Tuning a helical minibinder against UbiX

The surface covered by this binder, on the flavin prenyltransferase UbiX from Acidobacteriota, took in helices, a short strand and the loops around them, with greasy side chains lying among charged ones. The binder had 63 residues, arranged as two helices joined by a loop. Every structure here was computed, and every verdict on binding came from a prediction about the interface, not from a measurement.

Target sequence: MKPRSKHLVVAITGASGSGFGVAVVRRLAANLEVETVTLLFSATGRRCLAEECGLTDKDLAALSPKIKLQNEKDLGAAISSGSHRQDGMVLVPCSAGALGRIAAGVSDTLVSRAADVCLKERRPVVLCLRETPLNRIHLENLLRVHDAGAVVMPLMPGFYHGPKTIEDLFDAFATRVLDQLGLPEPDARRWKG

Starting binder: SRRRLERRLQEVIEEAREYAERYEEASRGTRRSGRGREEFIEAYARLQILLDEYEALARALAS

Each variant was compared with the parent sequence, meaning the best design up to that point. Substitutions were always in the binder, while residues numbered above 100 belong to the target.

Q48Y/L51Y, in the second helix, sharply decreased predicted affinity. Binder Q48 had hydrogen bonded to target R130 and the backbone of L155, while L51 nestled among target F20, R130, L155, M156 and P157. The variant could not be placed reliably on the target. Two bulky rings may have been too much for this closely fitted spot.

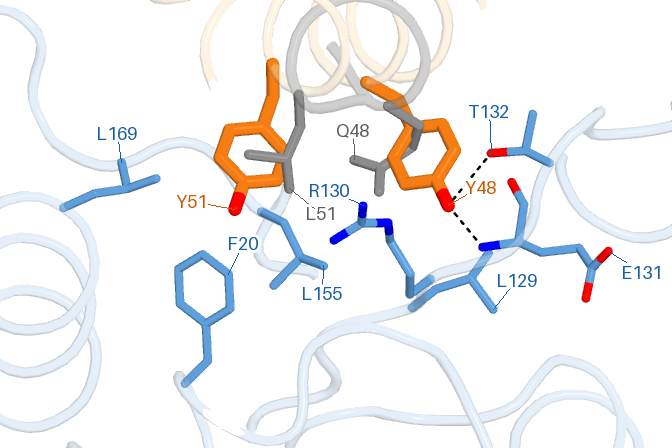
Q48Y/L51Y beside target F20, R130 and L155, with old side chains in gray, new ones in orange and target residues in blue. Each close-up shows one of several predicted models, with close polar atoms joined by dashes; the text follows the consensus of the predictions, so the two can differ.

Y44Q/L47H was also expected to hurt badly. The ring of binder Y44 had lain against target L129, L134, L142 and V152 through P154, with a hydrogen bond to the L129 backbone. Binder L47, a turn further along the second helix, touched P154 and M156. No dependable pose emerged, plausibly because polar replacements made poor partners for such a hydrophobic surface.

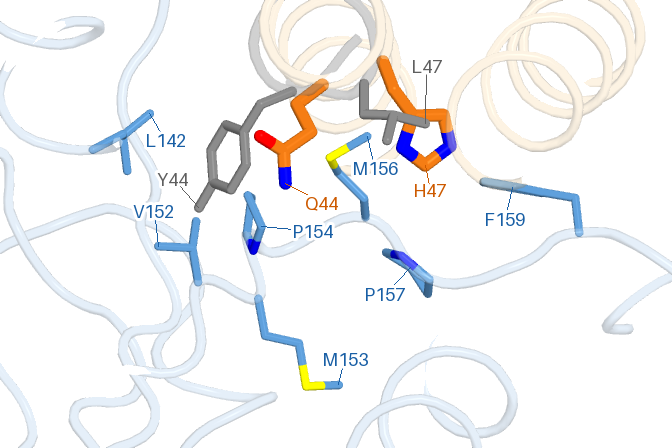
Y44Q/L47H with target L142, V152, P154 and M156.

With Y23R/Y54R, predicted affinity fell steeply. In the first helix, Y23 had hydrogen bonded to the backbone of target V152 and rested on P154. In the second, Y54 covered target P157 and L169. The binder's placement became uncertain, perhaps because flexible, charged arginines could not stand in for flat rings on these nonpolar residues.

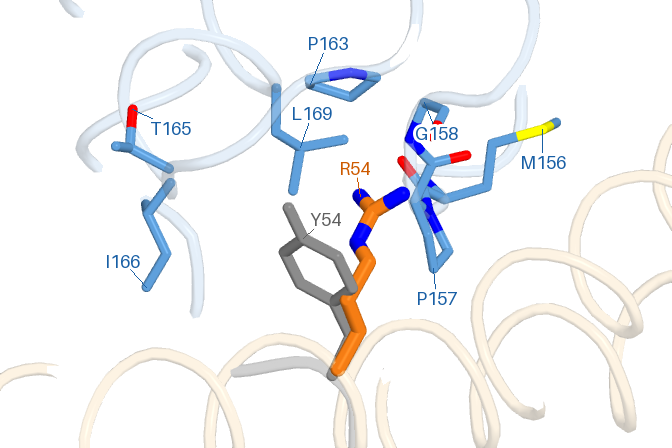
Y54R near target P157, I166 and L169, with the variant overlaid on the parent's pose.

Y23F/Q48F brought a large decrease in predicted affinity. Binder F23 stayed against target V152 and P154 without the hydroxyl's hydrogen bond. F48 leaned on R130, E131 and L134, giving up the glutamine's bonds to R130 and L155, and binder L51 lost touch with R130. Nonpolar contacts gained by binder F40 and A45 apparently did not make up for the losses.

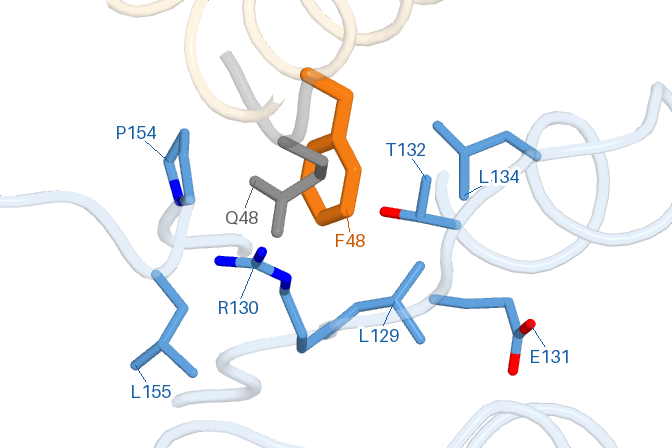
Q48F among target R130, E131, L134 and L155.

R37V/I41F was expected to hurt considerably. Early in the second helix, R37 had lain across target L143 and formed a salt bridge with D147, while I41 touched L139 and L143. The model gave no trustworthy arrangement for this variant. Valine could not supply the salt bridge, and phenylalanine may have crowded the target helix.

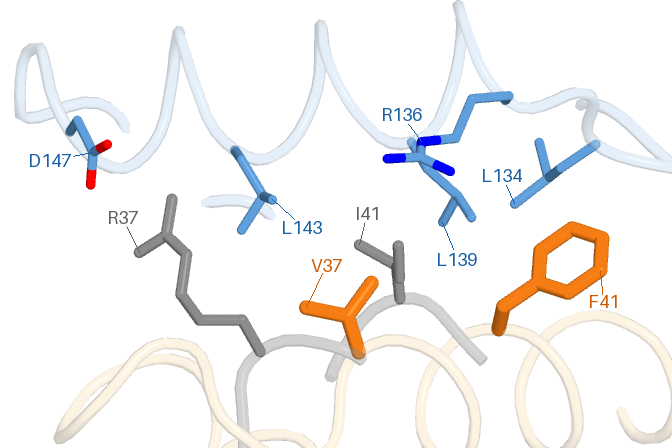
R37V/I41F facing target L139, L143 and D147.

Predicted affinity dropped far below the parent's with E24K/L47W. Binder E24, in the first helix, had paired with target R176, so lysine put a positive charge where a negative one had fitted. Tryptophan demanded much more room than L47 had occupied against P154 and M156. Either could explain why no convincing complex was found.

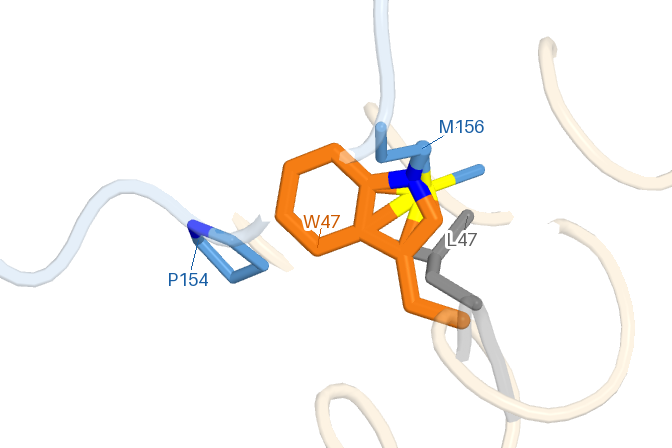
L47W next to target P154 and M156.

R37H/F40L decreased predicted affinity by a wide margin. Binder H37 still touched target L143, but a hydrogen bond replaced the salt bridge to D147. In the same helix, F40 had spanned L143, H146 and V152, whereas the smaller leucine reached only H146. New bonds from binder R31 to the target backbone seemed insufficient to offset the thinner coverage.

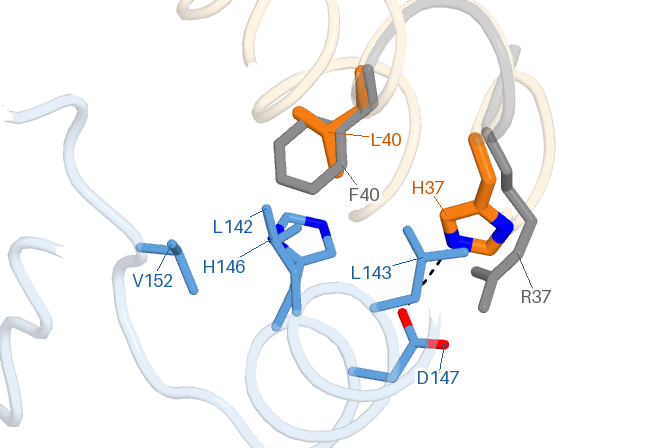
R37H/F40L with target L143, H146, D147 and V152.

For S27D/Q48H, the prediction was a large loss of affinity. Position 27, late in the first helix, only grazed target H146 as either residue. Binder H48 bonded to the L129 backbone and touched R130 and L134, but lacked the glutamine's bonds to R130 and L155. Binder F40 also lost V152, and Y54 lost P157, suggesting a looser fit along the second helix.

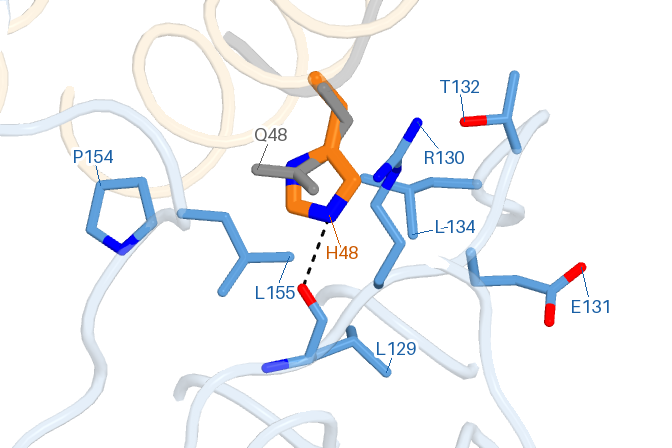
Q48H near target L129, R130, L134 and L155.

R37M/A58S was expected to hurt a great deal. Methionine could in principle cover target L143 as R37 had, but it had no charge to offer D147. Binder A58, late in the second helix, had only brushed I166. With no reliable pose to inspect, the missing salt bridge was a reasonable but unproven suspect.

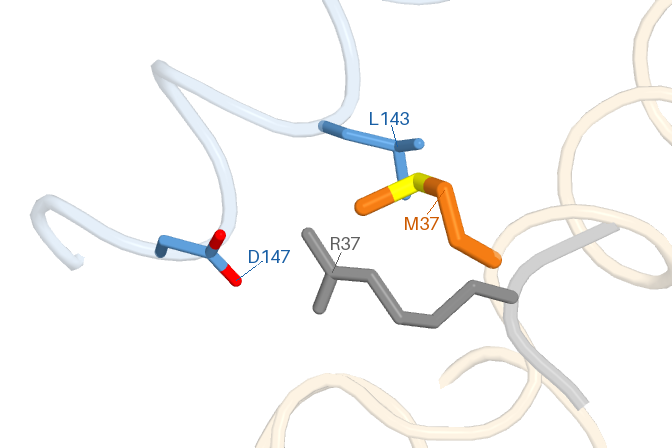
R37M by target L143 and D147, with the variant superimposed on the parent's pose.

D52Q/Y54T, both in the second helix, lowered predicted affinity substantially. Binder D52 had made a salt bridge to target R130 and a hydrogen bond to T132, while glutamine simply rested against T132. The short T54 retained P157 but no longer reached L169. Polar and hydrophobic contacts went together, so this variant could not show which mattered more.

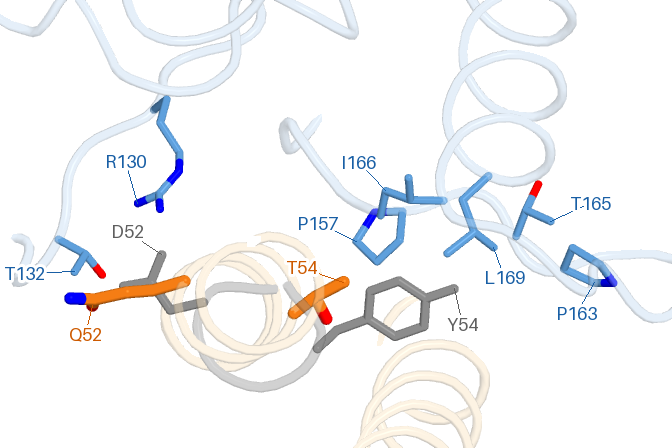
D52Q/Y54T with target R130, T132, P157 and L169.

A steep decrease in predicted affinity followed Q48H/D52S. This time binder H48 hydrogen bonded to target T132 and the E131 backbone, again leaving L155 behind, and the small S52 scarcely reached R130 or T132. Binder A20 picked up Y160, but Y44 lost M153 and L51 lost P157. The new bonds apparently could not replace the original arrangement.

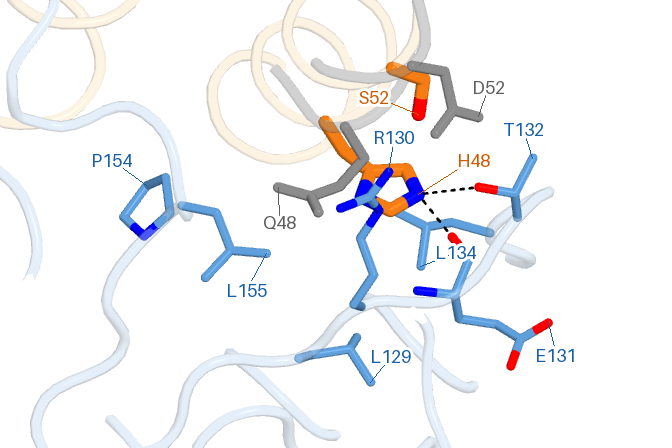
Q48H/D52S near target R130, E131, T132 and L155.

I41K/A62E increased predicted affinity. Binder K41 kept the isoleucine's contacts with target L139 and L143 and added a salt bridge to E140, despite lying near the like charge of R136. Binder F40 also gained L142. Lysine probably suited this spot because its carbon chain could cover the leucines while its tip reached the acid. Position 62, near the binder's end, had no lasting target contact before or after, though a contribution from it could not be excluded. Both substitutions entered the parent sequence.

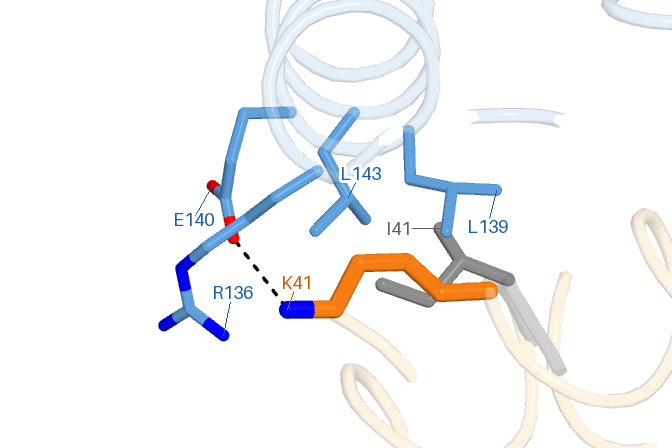
I41K among target R136, L139, E140 and L143.

Against this new parent, R17A/L50Y was expected to hurt severely. Binder R17, in the first helix, had been lying against target H161 and hydrogen bonding to it, whereas alanine just skimmed F159. In the second helix, L50 had only a faint contact with P157, and tyrosine found no steady partner. The whole binder shifted, possibly because the arginine had helped position it.

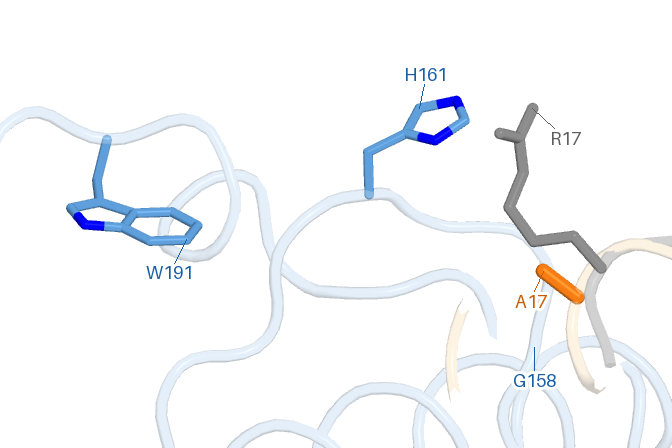
R17A near target G158, H161 and W191.

Y23F/D52Q raised predicted affinity. Binder F23 kept its ring against target V152 and P154 without the backbone hydrogen bond, and Q52 stayed on T132 without the hydrogen bond or the salt bridge to R130. Meanwhile binder I13, R17 and A20 gained contacts with target F159, so better seating of the first helix may have outweighed the polar losses. Both substitutions had appeared in much poorer variants, which cast suspicion on their earlier partners, Q48F and Y54T, although the parent had also changed since then. The pair was carried forward.

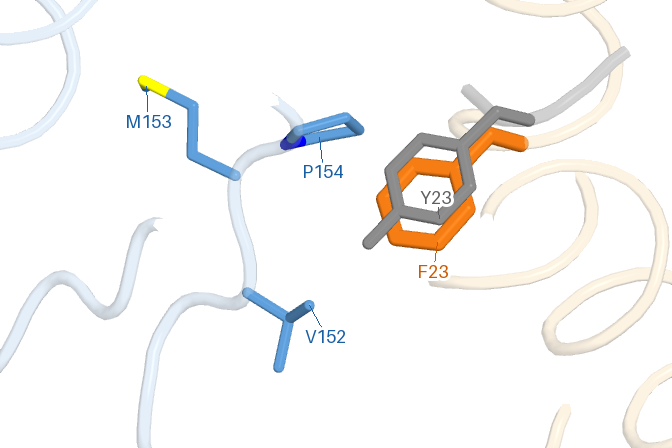
Y23F beside target V152, M153 and P154.

With Q48R/E62L, predicted affinity decreased drastically. Binder Q48 had still been hydrogen bonding to the backbone of target L155, while E62 had no stable partner. The variant had no well-defined position on the target. A long, positive arginine may have been unable to keep that bond, and it would have sat close to target R130.

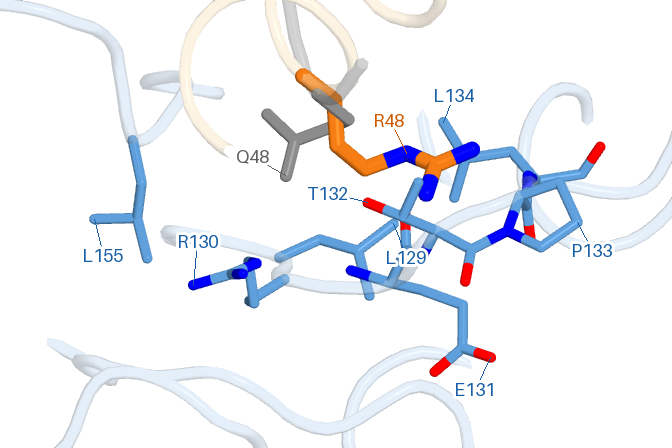
Q48R near target R130, T132 and L155, with the variant laid over the parent's pose.

F40I/L50K was expected to hurt heavily. The ring of binder F40 now reached target L142, L143, H146 and V152, while L50 merely brushed P157. The modelled placement was unreliable. Like leucine before it, isoleucine may have been too small to fill the ring's space, though the new charge at position 50 could also have contributed.

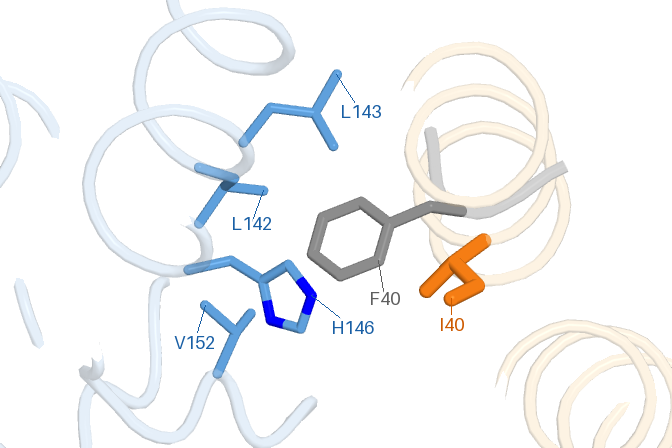
F40I with target L142, L143, H146 and V152, with the variant overlaid on the parent's pose.

R31L/A45R produced a large drop in predicted affinity. From the binder's loop, R31 had held target D147 through a salt bridge and a hydrogen bond to its backbone. Leucine could make neither and touched H146 instead. In the second helix, R45 leaned on L139, which alanine had hardly reached. Binder Y54 gained F159, but A16 lost P157 and both R17 and A20 lost F159, suggesting that the first helix had loosened.

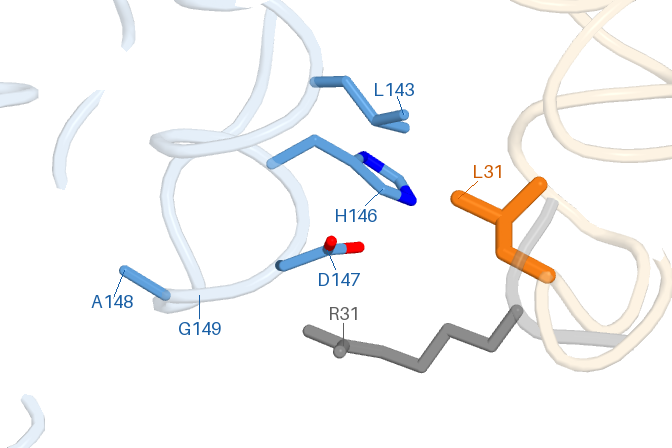
R31L near target H146 and D147.

A16S/R17K left predicted affinity about the same. In the first helix, S16 lay against target P157 and F159 much as alanine had. K17 still touched F159, without the arginine's hydrogen bond to its backbone. Keeping a small residue and a long one seemed enough to preserve the fit, and the parent sequence was retained.

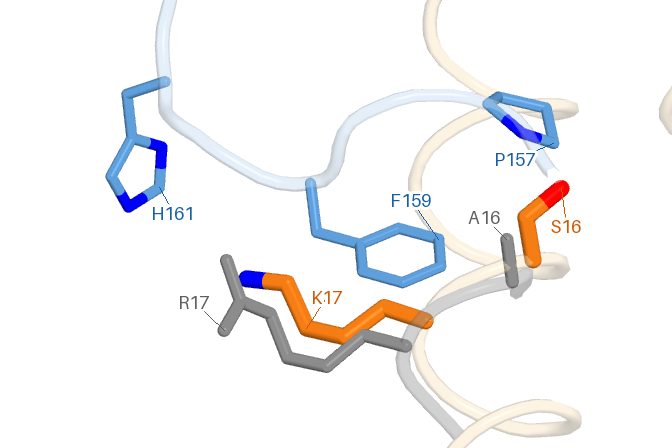
A16S/R17K with target P157, F159 and H161.

The best design overall carried Y23F/I41K/D52Q/A62E. Its predicted affinity was higher than that of the starting binder, and its interface was modelled with confidence.

Final binder: SRRRLERRLQEVIEEAREYAERFEEASRGTRRSGRGREEFKEAYARLQILLQEYEALARALES

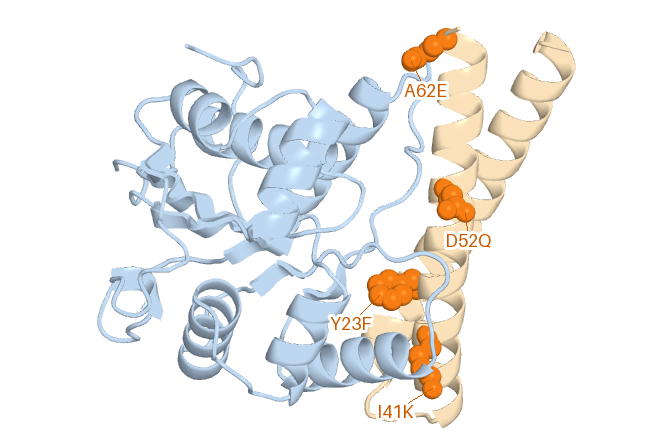
The whole final complex, with the target in pale blue, the binder in pale orange and side chains that differ from the start as orange spheres.

Because the substitutions came in pairs, the preferences of single positions remained inferences. The predictions favored a hydrophobic center on the binder's second helix: aromatic F40 and Y44 over target L142 and V152, leucines at 47 and 51 around M156, and Y54 across P157 and L169. Within that stretch they favored glutamine at 48, bonded to the L155 backbone. On the first helix, they favored a ring at 23, which did not need its hydroxyl, and a small residue at 16 with a long basic one at 17 against target F159.

Around this center, the preferred designs matched the target's charges, with binder R31 and R37 at D147, K41 at E140, E24 at R176 and E55 at R130. A neutral glutamine could serve at binder position 52. The predictions argued against shrinking the rings at 40, 44 and 54, putting bulkier residues at 47 and 51, replacing Q48, or removing the positive charges that faced target D147.